# Questioning a Binder, Edit by Edit

The target is an Arc-like DNA binding domain-containing protein from Acinetobacter.

Target sequence: MSREDPQLKVRLPQELKDKITESASNLGRSINADVVARLEESFQSFTSNKIDFAHGYLIAFLRAQAAIYHAAIMDLGNAFQKEPFPDLLHEQTRYKILFNEINKLIKSLEEKLLPFDSADNKDAILELLNNPKNLEE

Starting binder: DDEEEEEFEKLKAKLSEVMADGSAPIDSKKIKKLKLKFADFLMQNSDDPFEKLMAELIIANASGSDVDEIVRILREIRKV

Here is the predicted structure of the unmutated complex.
């Protein structure tokens, strides 16, 4: 908190004060910075919190489905080697199409939602944070 | 509103538990019901086209929709 910011004086139970102190120490920031950050988080809209979780879960769902498609491709390939019925090959091809489409979707979503891994254009992130300590004060 | 937020937090907690538990046999009926409940929540409460289309995908998958329908939905999601 700068000297120009308004001040708010609050009385905290000792247990909560201890928790905030430990939290700030663990995160490498002042108690004031940790309190401000936690208050800002608490005012996050329900819609924003829902979107963050929903997108994470939905990507995990897609990855699980991709694994199922891959297993089907392998099982049908093995069955075709034992008895080369054309229907097995046709069905395997349908799962290959599914696997290809779902992986395209997963890749597109990961590039949007994984900030550090999506930093194949890492120059923008590194230049924004040319020195992380310059952003603190 | 408070009722929507409470329902979301309950669904979030249950889904997070399922996602973290890889060691025990998972009751596929319970998981299917939970996924469908989450998809229904998104269909009713989300204004995000991505979330609505993903909910349709979850429903189509649970209903055993054919491959052509699943591919169509996947392509629609990628366009968003």
């Amino acid at each position: 908190m700068s000297r120009e910011d308004p001040q708010l004086k609050v009385r905290l139970p000792q247990e909560l004060k201890d928790k905030i102190t430990e939290s700030a120490s663990n995160l490498g920031r002042s108690i004031n910075a940790d309190v401000v950050a936690r208050l800002e988080e608490s005012f996050q809209s329900f819609t924003s919190n829902k979107i963050d979780f929903a997108h994470g879960y939905l990507i995990a769902f897609l990855r699980a489905q991709a694994a199922i498609y891959h297993a089907a491709i392998m099982d049908l390939g093995n069955a075709f080697q034992k008895e080369p019925f054309p229907d097995l090959l046709h069905e395997q091809t349908r799962y290959k199409i599914l696997f290809n489409e779902i992986n395209k979707l997963i890749k597109s979503l990961e590039e949007k939602l994984l900030p550090f891994d999506s930093a194949d254009n890492k120059d923008a992130i590194l230049e924004l944070l040319n020195n992380p300590k310059n952003l603190e004060e | 509103d408070d009722e929507e937020e409470e329902e979301f937090e309950k669904l979030k907690a249950k889904l997070s538990e399922v996602m973290a538990d890889g060691s025990a046999p998972i009751d596929s009926k319970k998981i299917k019901k939970l996924k469908l409940k989450f998809a229904d929540f998104l269909m009713q409460n989300s204004d995000d086209p991505f979330e609505k289309l993903m909910a349709e995908l979850i429903i189509a998958n649970a209903s055993g929709s054919d491959v052509d329908e699943i591919v169509r939905i996947l392509r629609e999601i990628r366009k968003v």

The structures and binding effects discussed here are all computed, not measured; they are plausible, but they remain predictions.

## 1. L15M and N61Y

I hope you don't mind my asking, but do L15M and N61Y together reduce how well the binder holds onto the target? No, the predicted hold is about the same, so the starting design stays the running best. L15, on binder helix 1, has no steady partner, while M15 rests against the target's Y57. On helix 3, N61 only grazes the target's Q65; Y61 lies against F61, Q65 and Y69 and hydrogen-bonds to Y69. Why don't these gains count for more? The binder also shifts, and M54 loses its contact with the target's L62, which may offset them.

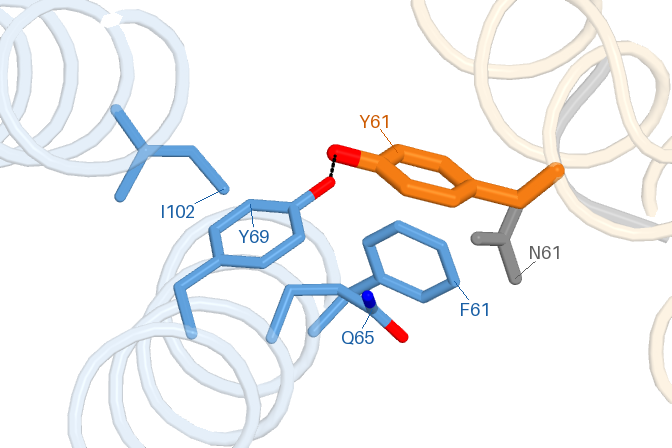
Close-up of N61Y, with the old side chain in gray, the new one in orange and the target's F61, Q65, Y69 and I102 in blue. Throughout, dashed lines are the polar contacts of just the one model drawn; the text counts only contacts that most of the models share.

## 2. E5K, E9R and L42Y

Is the variant with E5K, E9R and L42Y predicted to bind the target more strongly? No, it appears to bind far more weakly, and the running best stands. E5 and E9 sit on binder helix 1 and L42 on helix 2, and none has a steady target contact to lose. The variant's placement on the target is too uncertain to read new contacts from. Two acids have become bases, a large change of charge, but the contacts cannot tell us whether that is the cause.

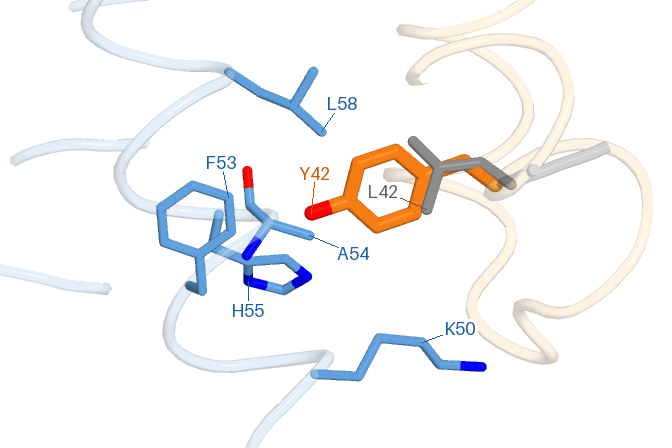
Close-up of L42Y, with the target's K50, F53, A54, H55 and L58 drawn.

## 3. K35W, L42Y and E51F

With K35W, L42Y and E51F, is binding to the target tightened or loosened? Loosened, by the prediction, so the running best is unchanged. Yet look at the contacts. On helix 2, K35 lies against the target's F61, and W35 covers both Y57 and F61. Y42 gains K50 and A54, with a hydrogen bond to the backbone of K50. On helix 3, E51 touches A54 and H55, whereas F51 touches I51, A54 and L58. How can more contact go with a poorer hold? Perhaps three bulkier side chains crowd the interface, since the whole binder shifts.

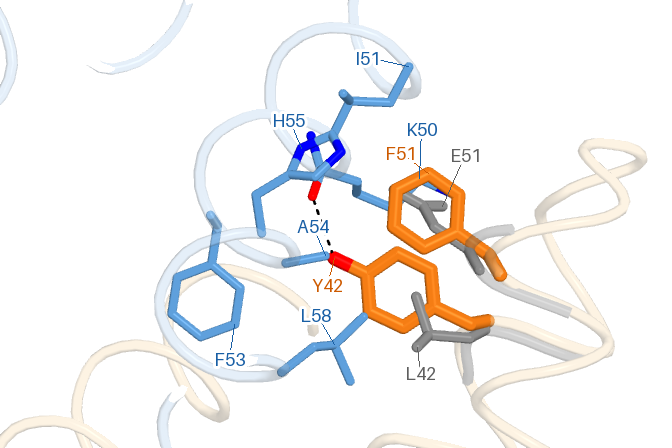
Close-up of E51F and L42Y, with the target's K50, I51, F53, A54, H55 and L58 drawn.

## 4. F38V, L42R and E51R

How would you classify the effect of F38V, L42R and E51R on interface affinity: enhancing, neutral or detrimental? Detrimental, and by a large predicted margin; the running best stays. F38, on helix 2, sets its ring against the target's Y57, and E51 touches A54 and H55. L42 has no steady contact. Once all three change, no dependable placement remains. One likely contributor is V38, which is smaller than phenylalanine and has no ring to offer Y57.

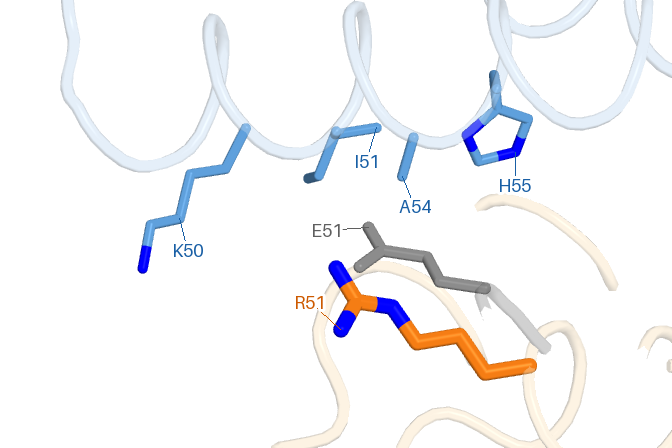
Close-up of E51R, with the target's K50, I51, A54 and H55 drawn.

## 5. K35A and F38K

Do K35A and F38K reduce how well the binder holds onto the target? Yes, the predicted hold is greatly reduced, and the running best is kept. Both residues are on helix 2: K35 lies along the target's F61, F38 against its Y57. What replaces them? A short alanine and a charged lysine, and the modelled complex loses its definition. Probably neither covers these aromatic residues as well, though the trial cannot separate the two edits.

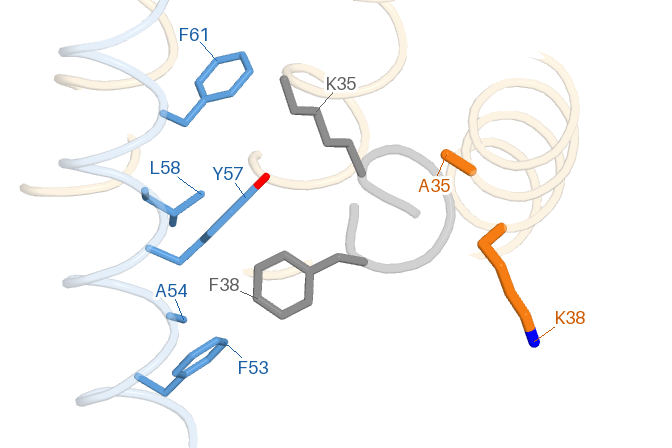
Close-up of F38K and K35A, with the target's F53, A54, Y57, L58 and F61 drawn.

## 6. E9D, M19F and F50Q

Is the variant with E9D, M19F and F50Q expected to bind more strongly? No, it appears to bind far more weakly, so the running best is untouched. E9 has no steady contact, and M19, also on helix 1, only brushes the target's A60. F50 is the busy one: from helix 3 it reaches H55, L58 and L109. Q50 is polar and lacks the ring, so it is probably a poor match for the two leucines. No reliable placement survives to show us more.

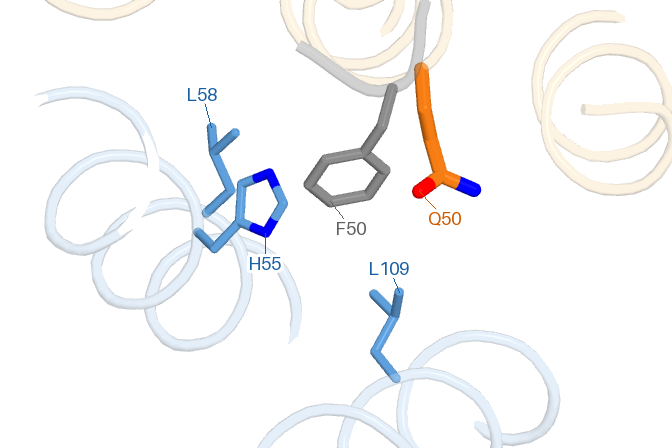
Close-up of F50Q, with the target's H55, L58 and L109 drawn.

## 7. A24H, P25T and F38Y

With A24H, P25T and F38Y, is binding tightened or loosened? Tightened, by the prediction, and this variant becomes the running best. Y38 keeps its ring against the target's Y57 and adds F53. In the loop before helix 2, A24 and P25 had no steady contacts; H24 now comes lightly against A60 and A64, and T25 against A64 and E137. The binder shifts, F50 and M54 both gain A54, and M54 gives up L62. The broader aromatic contact of Y38 may help, but three edits share the result.

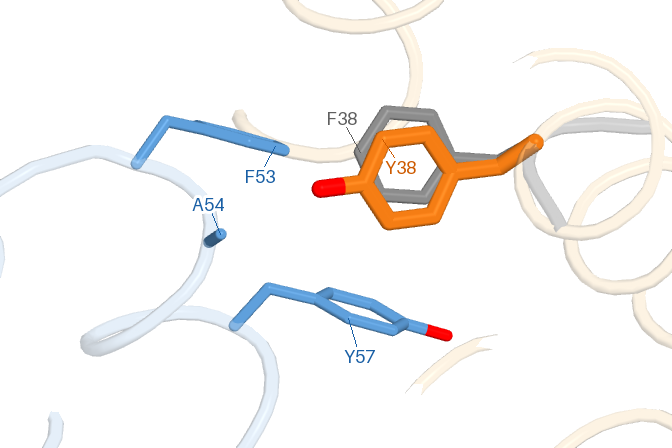
Close-up of F38Y, with the target's F53, A54 and Y57 drawn.

## 8. Y38A and L74V

How should we classify Y38A with L74V: enhancing, neutral or detrimental? Detrimental, with a large predicted loss, so the running best stays. Y38 covers the target's F53 and Y57, while L74, on helix 4, touches E101, I102 and L105. Both replacements are smaller, and the binder no longer has a trustworthy placement. The likeliest reading is that too little side chain is left to cover these target residues.

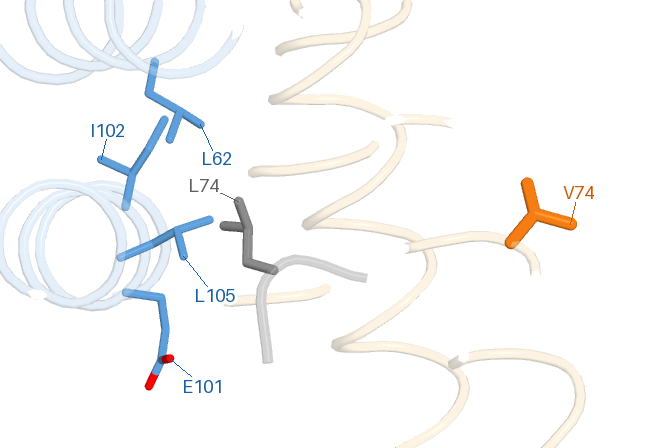
Close-up of L74V, with the target's L62, E101, I102 and L105 drawn.

## 9. L57A, I77Y and R78E

Do L57A, I77Y and R78E reduce the binder's hold? Yes, very much so in the prediction, and the running best remains. L57, on helix 3, touches the target's F61; on helix 4, I77 touches L105, and R78 lies along K104, L105 and S108. Wouldn't E78 suit positively charged K104 better than R78 does? On charge alone, yes, so the loss probably has another source, perhaps the smaller A57 against F61. With no dependable placement, that stays a guess.

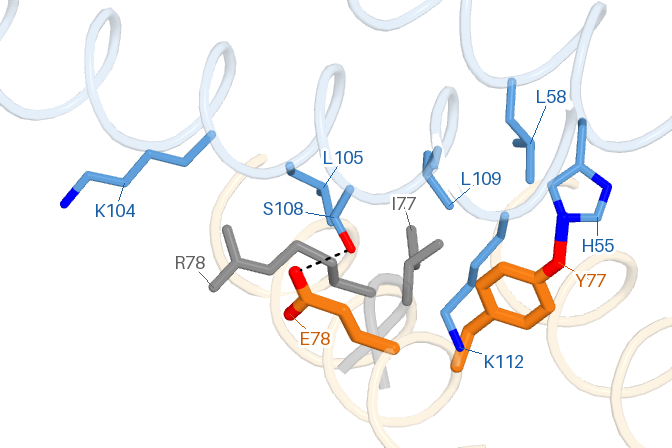
Close-up of R78E and I77Y, with the target's H55, L58, K104, L105, S108, L109 and K112 drawn.

## 10. K12Q and V67L

Is the variant with K12Q and V67L predicted to bind more strongly? No, it appears to bind far more weakly, and the running best holds its place. Now, where is the damage? On helix 1, K12 and Q12 both touch the target's F53. On helix 4, V67 touches R94 and L98, and L67 keeps both and adds I97. Nothing is visibly lost, so the contacts do not explain this result.

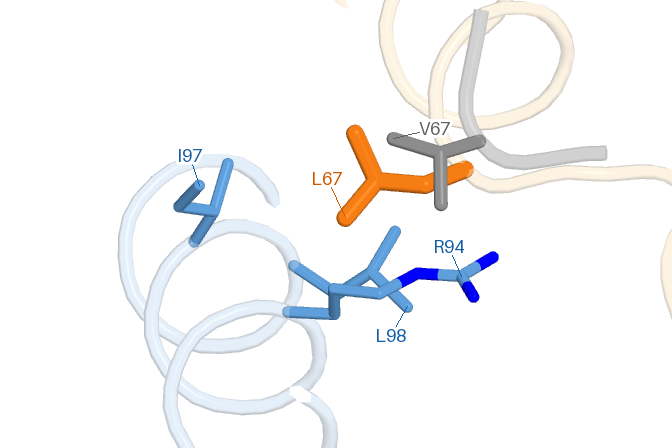
Close-up of V67L, with the target's R94, I97 and L98 drawn.

## 11. M19A and R78L

With M19A and R78L, is binding tightened or loosened? Loosened, and severely, by the prediction; the running best is kept. M19 now lies against the target's F53, Y57 and A60, and R78 against K104, L105 and S108. L78 would remove a positive charge from beside K104, yet that brings no predicted benefit here. Alanine at 19 is probably too short to cover what methionine covers, though no reliable placement exists to confirm it.

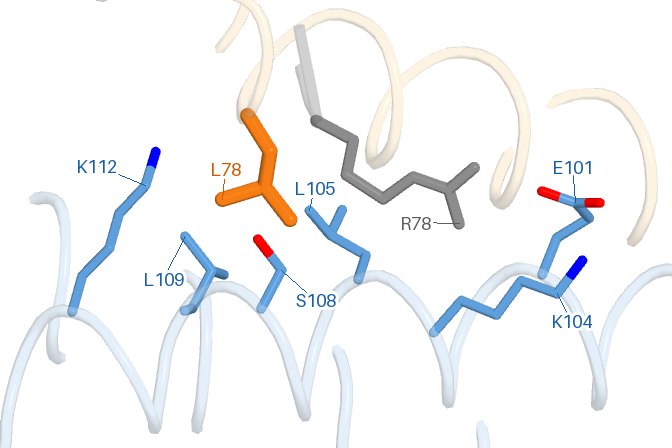
Close-up of R78L, with the target's E101, K104, L105, S108, L109 and K112 drawn.

## 12. N61Y and V67D

Classify N61Y with V67D: enhancing, neutral or detrimental? Enhancing, by the prediction, and the pair is carried into a new running best. N61 touches the target's F61 and hydrogen-bonds to Q65; Y61 lies against F61, Q65 and Y69 and hydrogen-bonds to Y69. V67 rests on R94 and L98, while D67 forms a salt bridge with R94 and still touches L98. H24 also settles more firmly on A60. An acid facing an arginine is a sensible match, but the edits arrive together, and N61Y made little difference beside L15M.

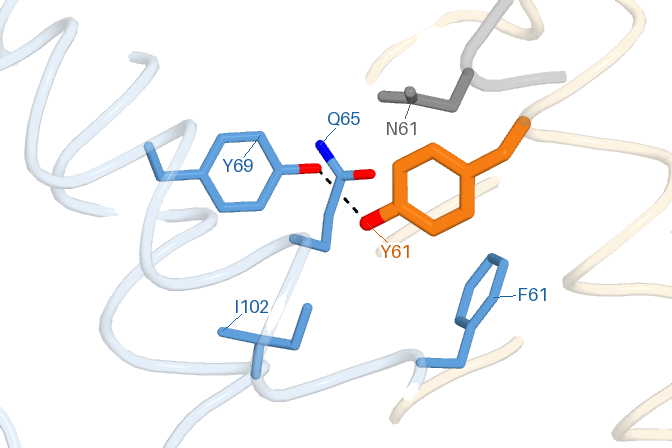
Close-up of N61Y, with the target's F61, Q65, Y69 and I102 drawn.

## 13. K12L, M54E and I70A

Would K12L, M54E and I70A reduce how well the binder holds on? Yes, the predicted hold drops sharply, so the running best stays. K12 touches the target's F53, M54 touches A54 and L58, and I70, on helix 4, touches L98. E54 would bring a negative charge to a greasy patch, a likely part of the trouble. The variant's placement is too unsure to apportion blame.

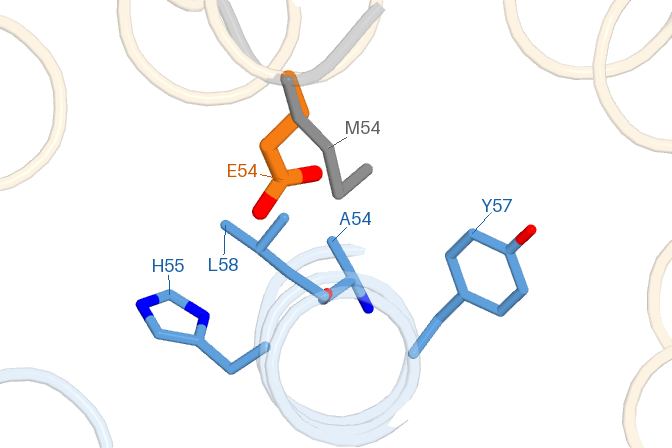
Close-up of M54E, with the target's A54, H55, Y57 and L58 drawn.

## 14. K12E and L15E

Is the variant with K12E and L15E expected to bind more strongly? No, it appears to bind more weakly, and the running best is unchanged. K12 touches the target's F53, and L15 touches F53 and Y57; E12 and E15 keep no steady contact at all. The binder shifts, M19 loses Y57 and H24 loses A60. Acidic side chains probably suit this aromatic patch poorly.

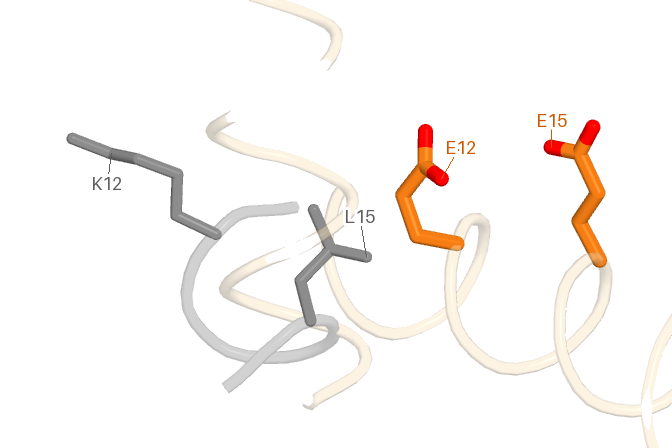
Close-up of L15E and K12E, with no target residue close enough to be drawn.

## 15. Y38K and L74K

With Y38K and L74K, is binding tightened or loosened? Loosened, and by a wide predicted margin, so the running best remains. Y38 covers the target's F53 and Y57; L74 touches E101, I102 and L105. Might K74 pair with negatively charged E101? It might, but no dependable placement shows it. Losing the ring at 38 is a plausible cause, though not an isolated one.

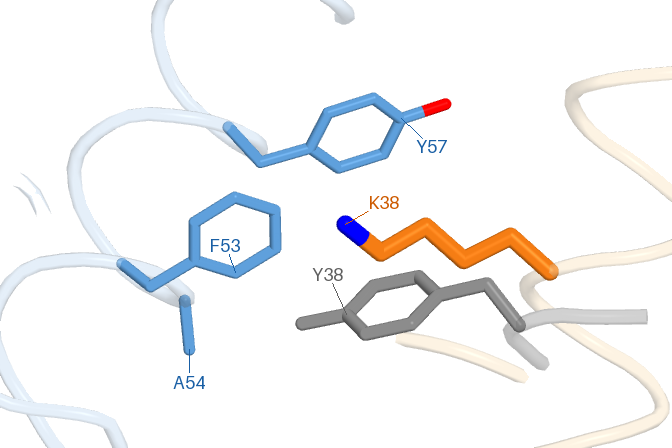
Close-up of Y38K, with the target's F53, A54 and Y57 drawn.

## 16. K29P and K35Q

Classify K29P with K35Q: enhancing, neutral or detrimental? Enhancing, by the prediction, and the variant becomes the running best. Both positions are on helix 2. Residue 29 has no steady target contact before or after, so its contribution is unclear. K35 only skims the target's Y57 and F61, whereas Q35 hydrogen-bonds to Y57 and lies against F61. On helix 1, E4, E5 and F8 also gain F46. Uncharged but polar, glutamine may simply suit this spot better than lysine.

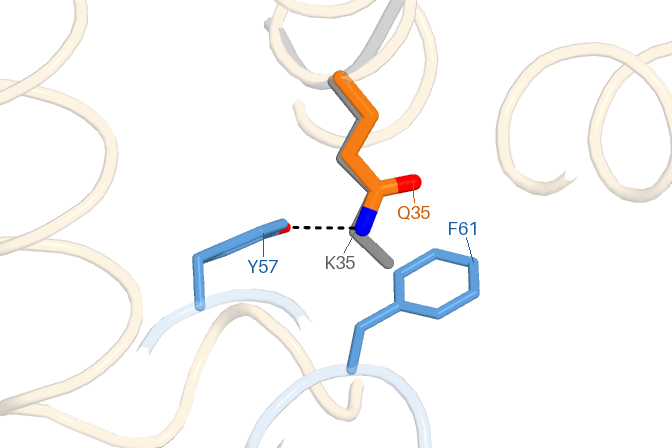
Close-up of K35Q, with the target's Y57 and F61 drawn.

## 17. K12F, Y61R and R75Q

Do K12F, Y61R and R75Q reduce the binder's hold on the target? Yes, the predicted hold is greatly reduced, and the running best is retained. F12 still touches the target's F53. R61 keeps Q65, with a hydrogen bond, but loses F61 and Y69. On helix 4, R75 has a salt bridge with E101, which Q75 scarcely reaches. Losing that charge pairing may matter, but F8, M19 and E51 lose contacts too.

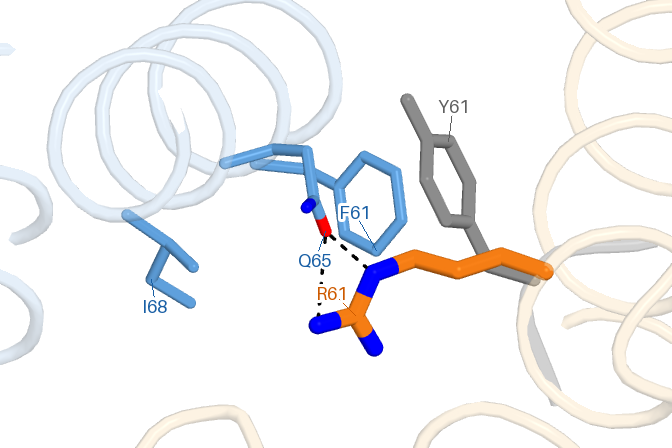
Close-up of Y61R, with the target's F61, Q65 and I68 drawn.

## What does this target want from a binder?

The overall best is the variant from trial 16, predicted to bind far better than the start. It carries A24H, P25T, K29P, K35Q, F38Y, N61Y and V67D.

Final binder: DDEEEEEFEKLKAKLSEVMADGSHTIDSPKIKKLQLKYADFLMQNSDDPFEKLMAELIIAYASGSDDDEIVRILREIRKV

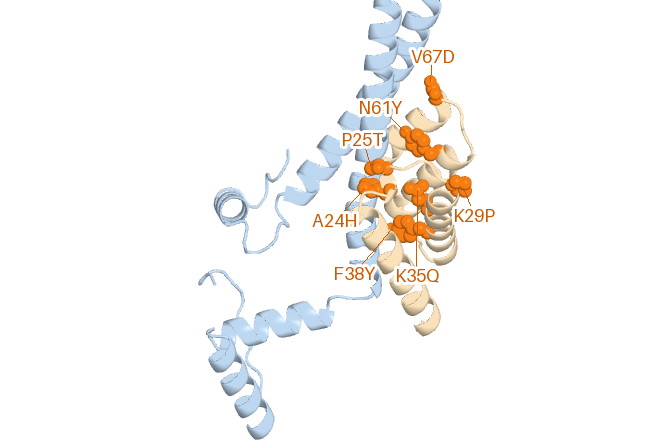
The whole final complex, with the target in pale blue, the binder in pale orange and the side chains that differ from the start as orange spheres.

So what do the predictions favor? First, greasy and aromatic cover for the target's central patch. Position 38 meets F53 and Y57 and favors an aromatic ring; valine, alanine and lysine all appear in weaker variants. F50 and M54 serve A54 and L58, and the polar or charged replacements tried there fare badly. M19 covers Y57 and A60. Position 15 seems to accept leucine or methionine, but not glutamate alongside K12E.

Second, polar groups where they have a partner. Q35 and Y61 hydrogen-bond to Y57 and Y69, D67 pairs with R94, and R75 pairs with E101. E51 pairs with K50, and both replacements tried there come with losses.

Third, a well-filled edge along helix 4, where I70, L74 and I77 meet L98, I102 and L105.

What should you avoid? Shrinking the side chains that cover the target, placing charge against its greasy patch, and assuming that more contact means a better hold. Be wary, too, of K12: every replacement tried there accompanies a loss, even when contact with F53 survives. Nearly all these edits came in company, so treat each lesson as a lead to test alone.